# Editing a nanobody against a polymer-forming cytoskeletal protein

How can a binder grip a surface where hydrophobic side chains lie among charges of both signs? It must cover the greasy groups without stranding a charged one or crowding the fit. That is the problem at this site, formed by strands and loops of a polymer-forming cytoskeletal protein from Planctomycetia.

Target sequence: MVLTCPRCYQRVRVEDVVVDQELYTPRIETCGRVVIRRRGRVVADTVRAAMGVEVLGKMEARSVAAPNVYIGPGAAWTGDCSAHRIVVETGANIFGGRFRIEPAEQAGGG

Starting nanobody sequence: DVQLQESGGGLVQAGGSLRLSCAASGSISSLKSIGWWRQAPGKEREFVARIENGTTKTLADSVKGRFTISIDSAENTLALQMNRLKPEDTAVYYCFAISSSFYWGQGTQVTVSS

Folding the sequences together gives this model.
């Protein structure tokens, strides 16, 4: 479902994006969370989630941005990441990407 | 960084064939993934095909049976053989690669006339 986000006024998903299979898409943008479950795999150019990203499966992207990024045990990650907080659990497989911790923004700031 | 350069695009009649090539800096066979996406006018980029770890091929449903993806190790190039082309295949075709990061080429135009 793609609607205009009431916070940023962009045409994005307003609900969480839960990936439980392979998803090939150029762009994931949501006001909610992106959750990649164990069997899920995302192959994308950009991923932006206003509420956070949780990866238990496989993330393959050029650029991921979210306030919080969680990379769970057994997960696989390739991609540049920008977040306020990044948690990488023991057993996560980081194959590449630059990880940048951004200062927290004021609410509604960009 | 991986640099990618596409070639082989052009104008072709419906039902015809075209072969795209993608040259990469460094060894293609060592890349985690290499393949093709395409972007038709007014549409978002969509996945076409890829080769993982030099061996495992995945093709989008819309091109299965018509397109073939392969690596030419001697030339260090990725190829996309496109047969039975349709006007719907008209797009800019982008090579992409995944290694330590995700990389795009600049694209090559394919136009299929009806």
């Amino acid at each position: 479902m793609v609607l205009t986000c009431p916070r940023c006024y962009q045409r994005v998903r307003v609900e969480d994006v839960v990936v439980d299979q392979e998803l090939y898409t150029p762009r994931i943008e949501t006001c909610g969370r992106v959750v990649i479950r164990r069997r899920g795999r995302v192959v994308a150019d950009t991923v932006r989630a206003a509420m956070g990203v949780e990866v238990l499966g496989k993330m393959e992207a050029r650029s991921v941005a979210a306030p919080n990024v969680y990379i769970g045990p057994g997960a696989a990650w390739t991609g540049d990441c920008s977040a306020h907080r990044i948690v990488v659990e023991t057993g996560a497989n980081i194959f590449g990407g630059r990880f940048r911790i951004e200062p927290a923004e004021q609410a509604g700031g960009g | 960084d991986v640099q990618l350069q596409e070639s082989g695009g052009g104008l072709v009649q419906a039902g015809g064939s075209l072969r795209l090539s993608c040259a990469a800096s460094g060894s293609i066979s060592s890349l985690k993934s290499i393949g093709w996406w395409r972007q038709a006018p007014g549409k978002e980029r969509e996945f076409v095909a890829r080769i993982e770890n030099g061996t495992t091929k995945t093709l989008a449903d819309s091109v299965k049976g018509r397109f073939t993806i392969s690596i030419d190790s001697a030339e260090n190039t990725l190829a996309l053989q496109m047969n039975r082309l349709k006007p719907e295949d008209t797009a800019v075709y982008y090579c992409f690669a995944i290694s330590s990061s995700f990389y795009w080429g600049q694209g090559t135009q394919v136009t299929v006339s009806s």

Residues are numbered sequentially along each chain, without an antibody numbering scheme, and CDR1 to CDR3 are the nanobody's variable loops. All structures and binding outcomes here come from computation, and none from measurement. Each design is made from, and compared with, the best so far, called the working design.

## Ser101Gly

What happens when Ser101, in the binder's CDR3, loses its side chain?

Prediction: The modelled interaction gets stronger. Serine only grazes the target's Thr78 and Asp80, and glycine still brushes Thr78. Next door, the binder's Phe102 gains packing against the target's Glu60, so glycine's flexibility may help the loop settle. The edit joins the working design.

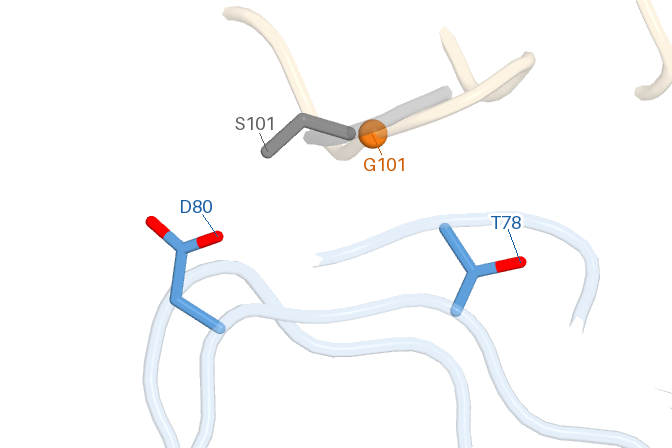
Ser101Gly near the target's Thr78 and Asp80, with the old side chain gray, the new one orange and target residues blue. These views use one predicted model apiece and draw its polar contacts as dashes; a bond that most other predictions lack is treated as absent in the text.

## Glu52Ile and Ser99Arg

How does the binder fare with isoleucine at CDR2 position 52 and arginine at CDR3 position 99?

Prediction: It is predicted to bind more weakly. Glu52 forms a salt bridge with the target's Arg41, despite lying near its acidic Glu22 and Glu60, whereas isoleucine makes no lasting contact. Arg99, like serine, merely skims the target's Thr78 and Phe95. The lost bridge is a plausible cause, but the edits are not tested separately. Both are dropped.

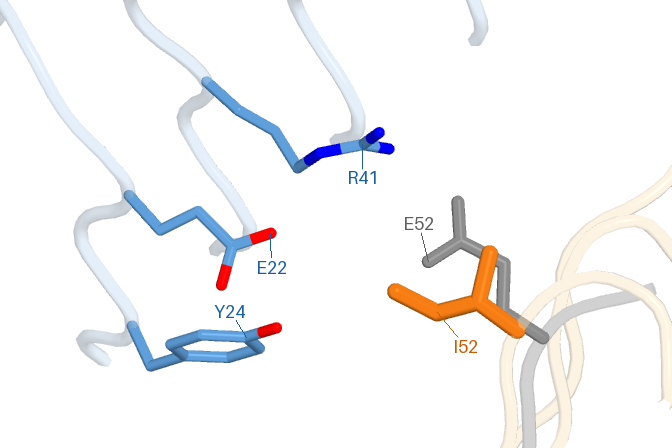
Glu52Ile with the target's Glu22, Tyr24 and Arg41.

## Thr55Val and Ser100Asp

What follows from valine at CDR2 position 55 together with aspartate at CDR3 position 100?

Prediction: This design is expected to bind more tightly, and both edits stay. Neither residue at 55 holds a steady target contact. Asp100 keeps serine's hydrogen bond to the target's Gly97, which joins backbone to backbone and needs no particular side chain. The contacts do not explain the gain, and neither edit can take sole credit.

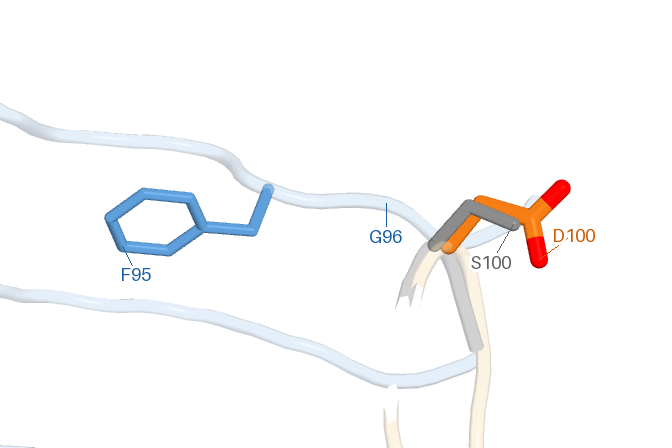
Ser100Asp beside the target's Phe95 and Gly96.

## Ser99Leu

What does a bulky, hydrophobic leucine do at CDR3 position 99?

Prediction: The modelled interaction gets much weaker. Serine makes only glancing contact with the target's Thr78 and Phe95, yet with leucine the binder cannot be placed reliably. The larger side chain may disturb the loop's own shape. Serine stays.

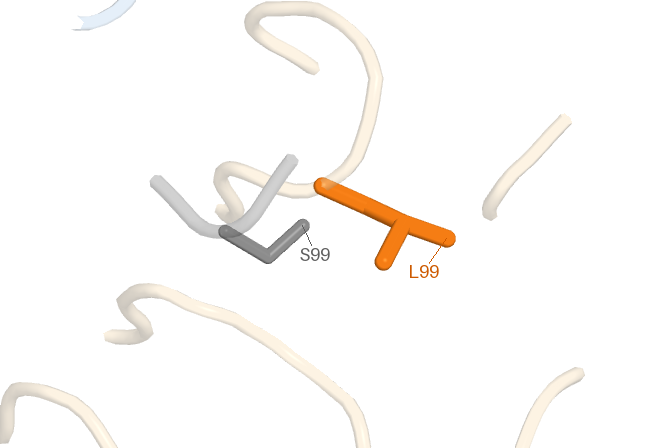
Ser99Leu, with no target residue near enough to draw.

## Phe102Trp

How does enlarging the aromatic ring at CDR3 position 102 affect binding?

Prediction: Predicted binding is far weaker. Phenylalanine lies against the target's Val43, Ala44, Glu60, Ala61 and Arg62, a patch whose small hydrophobic groups suit a nonpolar ring. Tryptophan yields no dependable pose, perhaps because its fused rings exceed the space. The edit is discarded.

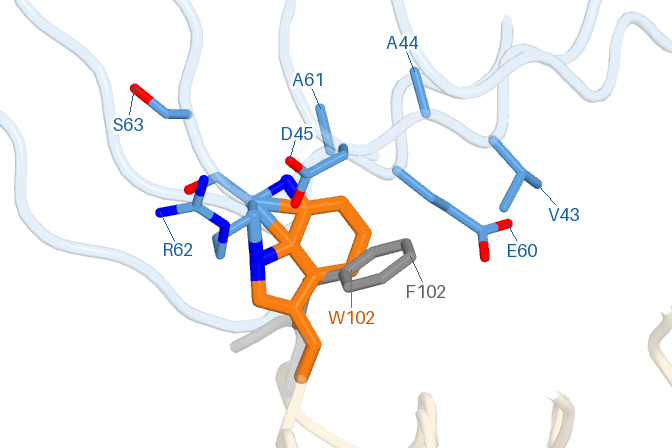
Phe102Trp among the target's Val43, Ala44, Glu60, Ala61 and Arg62.

## Lys32Val and Arg50Tyr

What is the effect of removing positive charge from both CDR1 position 32 and CDR2 position 50?

Prediction: The design is predicted to bind much more weakly, and neither edit is kept. In the working design, Lys32 rests on the target's Phe95. Arg50 packs against and hydrogen-bonds to the target's Tyr24 and forms a salt bridge with Glu60, despite the like charge of Arg41 nearby. The variant's pose is uncertain, and this pairing cannot apportion the loss.

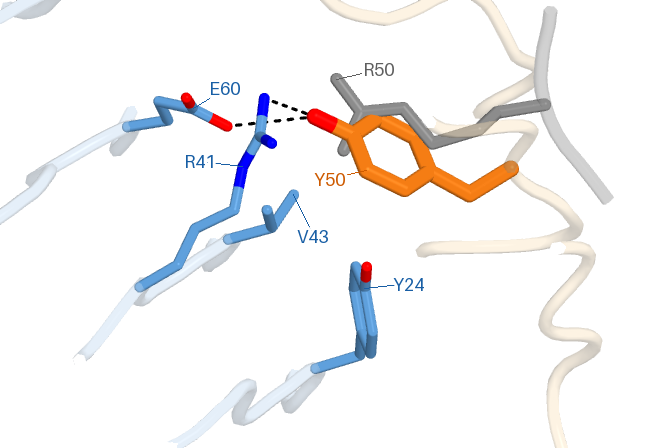
Arg50Tyr with the target's Tyr24, Arg41, Val43 and Glu60.

## Arg50Ile

What changes with a branched hydrophobic side chain at CDR2 position 50?

Prediction: The computed interaction weakens sharply. Isoleucine still packs against the target's Tyr24 but loses the hydrogen bond and the Glu60 salt bridge. The binder's Ser33 gains a hydrogen bond to the target's Arg41, while its Glu44 leaves Pro26 and its Asp100 loses the backbone bond to Gly97. Arginine, which stays, may help align the wider interface.

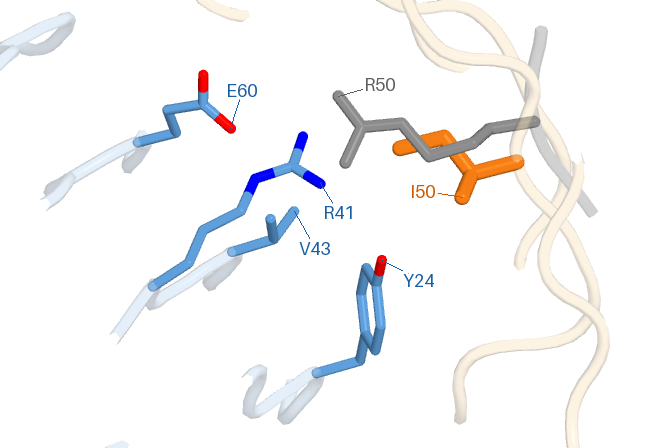
Arg50Ile with the target's Tyr24, Arg41, Val43 and Glu60.

## Ile98Val

What comes of trimming one carbon from Ile98 in CDR3?

Prediction: Binding is expected to be much weaker. Isoleucine packs against the target's Glu60 and Thr78, and valine leaves the complex without a trustworthy arrangement. The chemistry is similar, so reach probably matters here. Isoleucine is retained.

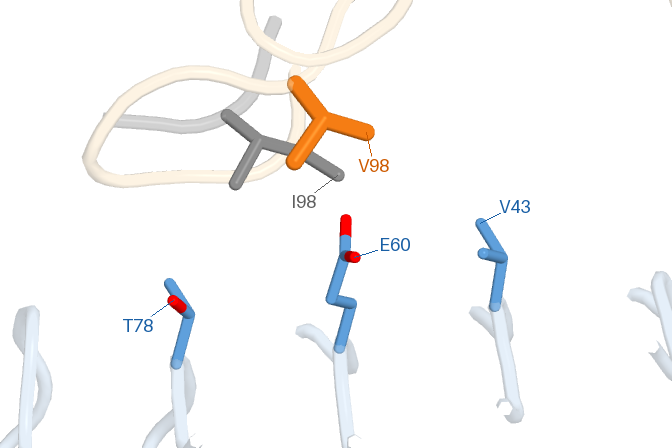
Ile98Val near the target's Val43, Glu60 and Thr78.

## Lys32Arg

Does it matter which basic residue occupies CDR1 position 32?

Prediction: With arginine, the binder is predicted to bind more tightly. It keeps lysine's packing against the target's Phe95 and adds a hydrogen bond to Thr78, one that lysine makes in the starting design but no longer in the working design. Its broad guanidinium group may reach that partner more readily. The edit is carried forward.

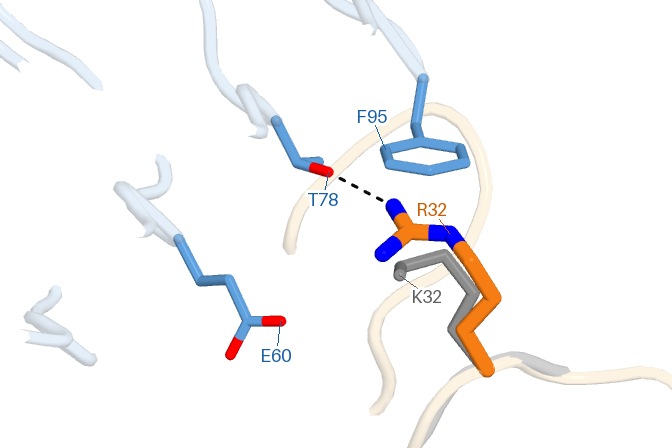
Lys32Arg with the target's Glu60, Thr78 and Phe95.

## Gly101Ser

With the other edits in place, what does returning serine to CDR3 position 101 do?

Prediction: The modelled interaction gets weaker. Both residues just brush the target's Thr78, so contacts offer no explanation. The result agrees with the earlier swap and suggests a backbone preference for glycine, which remains.

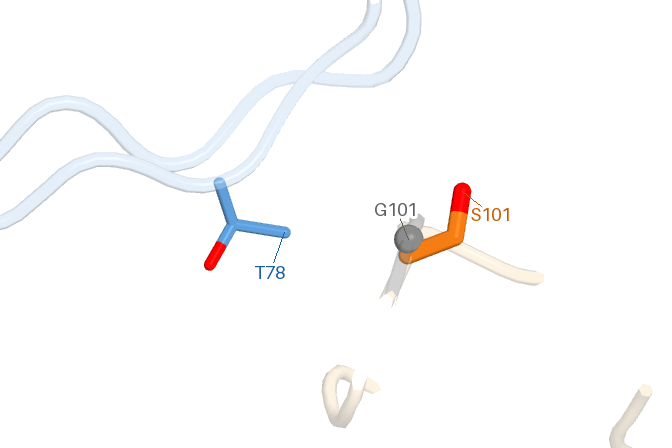
Gly101Ser beside the target's Thr78.

## Phe102His

How does a smaller, polar ring perform at CDR3 position 102?

Prediction: This variant is predicted to bind far more weakly. Phenylalanine's packing around the target's Val43 and Ala61 gives way to an unresolved pose. Histidine offers less hydrophobic surface, and its nitrogens may be costly to bury. It is not adopted.

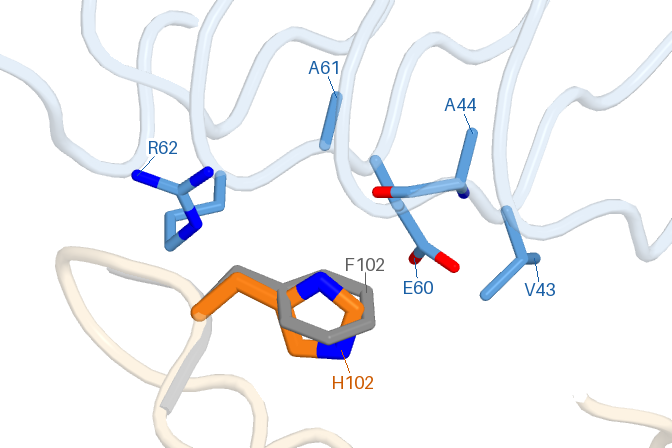
Phe102His laid onto the earlier design's pose, near the target's Val43, Ala44, Glu60, Ala61 and Arg62.

## Phe102Gln

And how does a flexible amide perform at the same position?

Prediction: The modelled interaction becomes much weaker, with no convincing placement on the target. Glutamine probably cannot supply the flat, nonpolar face that phenylalanine presents to the target's Val43, Ala44 and Ala61. The working design is unchanged.

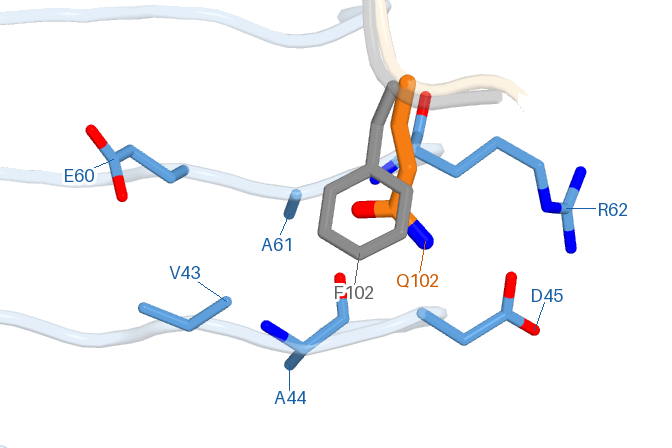
Phe102Gln laid onto the earlier design's pose, near the target's Val43, Ala44, Glu60, Ala61 and Arg62.

## Arg50Tyr

What does tyrosine do at CDR2 position 50 when it is the only edit?

Prediction: Expected binding falls steeply, and no reliable pose emerges. Tyrosine can pack and donate a hydrogen bond, but it cannot replace arginine's salt bridge to the target's Glu60. This edit may therefore be enough to account for the earlier result with Lys32Val. Arginine stays.

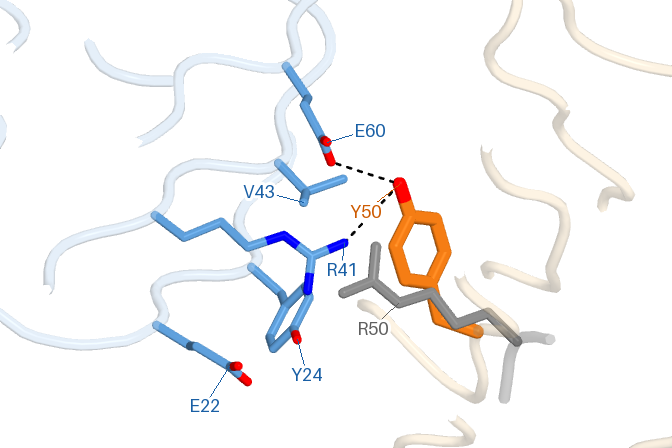
Arg50Tyr with the target's Glu22, Tyr24, Arg41, Val43 and Glu60.

## Arg50Phe

What about an aromatic ring without the hydroxyl at position 50?

Prediction: The binder is predicted to bind much more weakly, so the edit is set aside. Phenylalanine packs against the target's Tyr24 and Arg41, but the Tyr24 hydrogen bond and Glu60 salt bridge disappear, and the binder's Glu44 loses contact with Pro26. Packing and relief from like charge apparently cannot repay those losses.

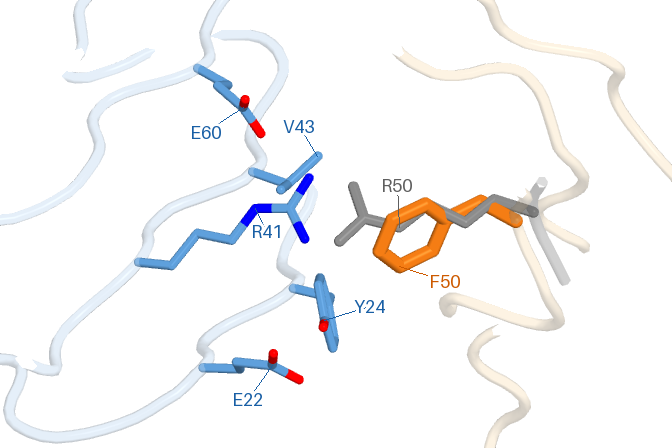
Arg50Phe with the target's Glu22, Tyr24, Arg41, Val43 and Glu60.

## Ser99Leu and Phe102Tyr

How does CDR3 respond to leucine at 99 combined with tyrosine at 102?

Prediction: The computed interaction is far weaker, and both edits are dropped. The pose is too uncertain to say what replaces serine's light touch on the target's Thr78 and Phe95, or phenylalanine's packing around Val43. Leucine has a similar effect alone, so tyrosine's own contribution is unknown.

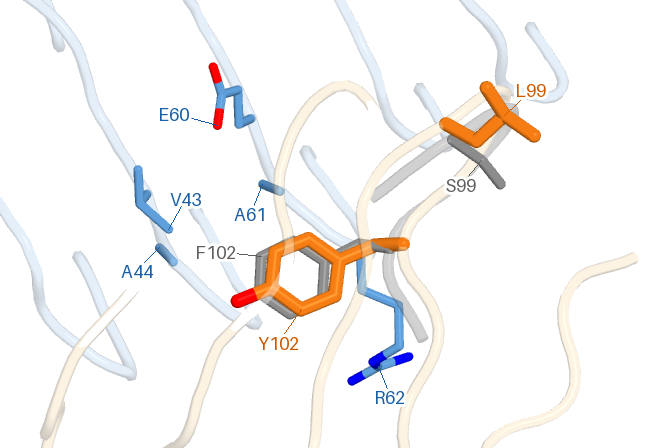
Phe102Tyr and Ser99Leu, with the target's Val43, Ala44, Glu60, Ala61 and Arg62.

## Ser99Ala

What happens if CDR3 position 99 loses only its hydroxyl?

Prediction: Modelled binding is about the same. Alanine skims the target's Thr78 and Phe95 as serine does, while the binder's Glu52 comes near the like-charged Glu22 of the target. Small size seems to matter more than the hydroxyl. With no gain, serine remains.

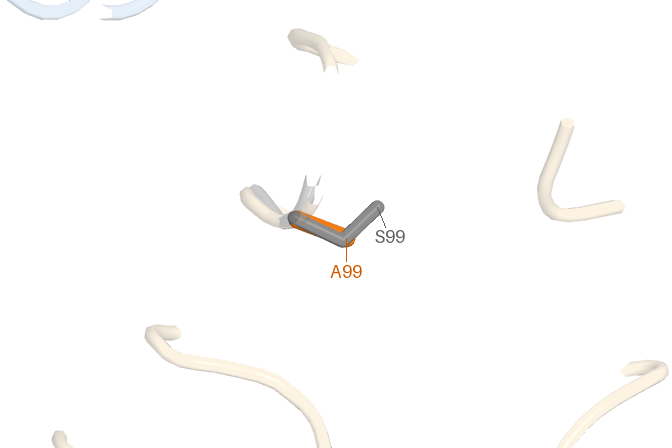
Ser99Ala, with no target residue close enough to appear.

## Phe102Trp with Arg32 present

How does tryptophan fare at position 102 now that the binder carries Arg32?

Prediction: Again the design is predicted to bind far more weakly. No credible pose replaces phenylalanine's fit against the target patch around Val43 and Ala61, suggesting that the CDR1 edit does not offset the extra bulk. Phenylalanine stays.

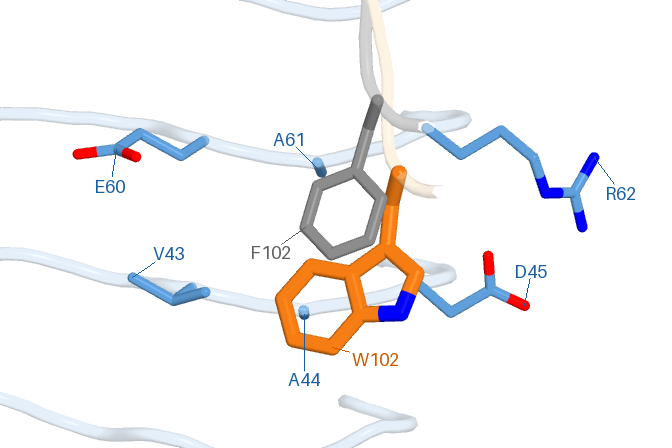
Phe102Trp among the target's Val43, Ala44, Glu60, Ala61 and Arg62.

## Ile98Glu

What does a negative charge do at CDR3 position 98?

Prediction: The modelled interaction gets much weaker, and the binder's position becomes uncertain. Isoleucine lies against the target's Thr78 and Glu60, so glutamate would probably sacrifice packing and bring like charges together. The edit is not kept.

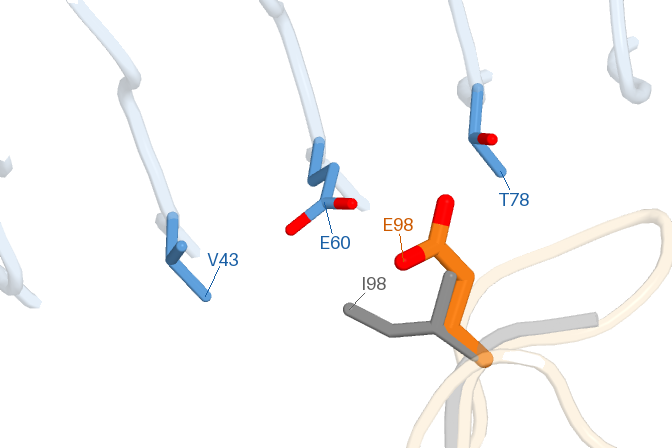
Ile98Glu laid onto the earlier design's pose, near the target's Val43, Glu60 and Thr78.

## The resulting design

The best design overall carries Lys32Arg, Thr55Val, Ser100Asp and Ser101Gly. It is predicted to bind far more tightly than the starting nanobody, with a confidently modelled interface.

Final sequence: DVQLQESGGGLVQAGGSLRLSCAASGSISSLRSIGWWRQAPGKEREFVARIENGVTKTLADSVKGRFTISIDSAENTLALQMNRLKPEDTAVYYCFAISDGFYWGQGTQVTVSS

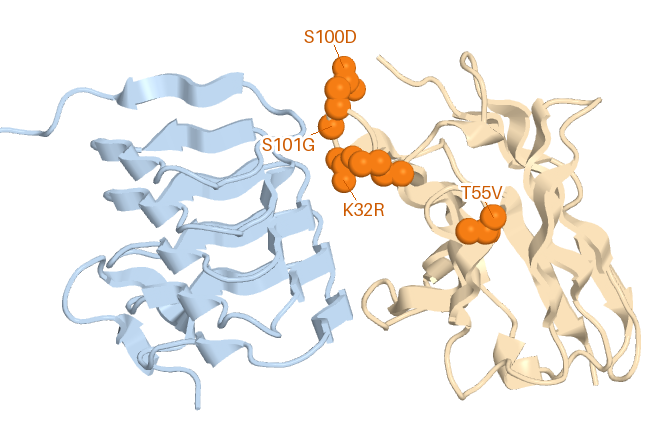
The whole final complex, with the target pale blue, the binder pale orange and the side chains that differ from the start as orange spheres.

## What this target wants from a binder

The predictions favor precisely sized hydrophobic side chains in CDR3: phenylalanine at 102 against the target's patch around Val43 and Ala61, and isoleucine at 98 against Glu60 and Thr78. They favor arginine at 50 to engage the target's Tyr24 and Glu60, and arginine at 32 to engage Thr78 and Phe95. Glycine suits 101, and a small residue suits 99. The backbone at 100 bonds to the target's Gly97, while the support for Asp100, Val55 and Glu52 comes only from paired edits.

The binder's framework also contributes, though no edit tests it. Trp37 and Phe47 pack against the target's Tyr24, Glu44 pairs with Arg27, and Trp104 hydrogen-bonds to Asp45.

The predictions argue against uncharged replacements at 50, shortening or acidifying 98, bulk at 99, and larger or more polar side chains at 102.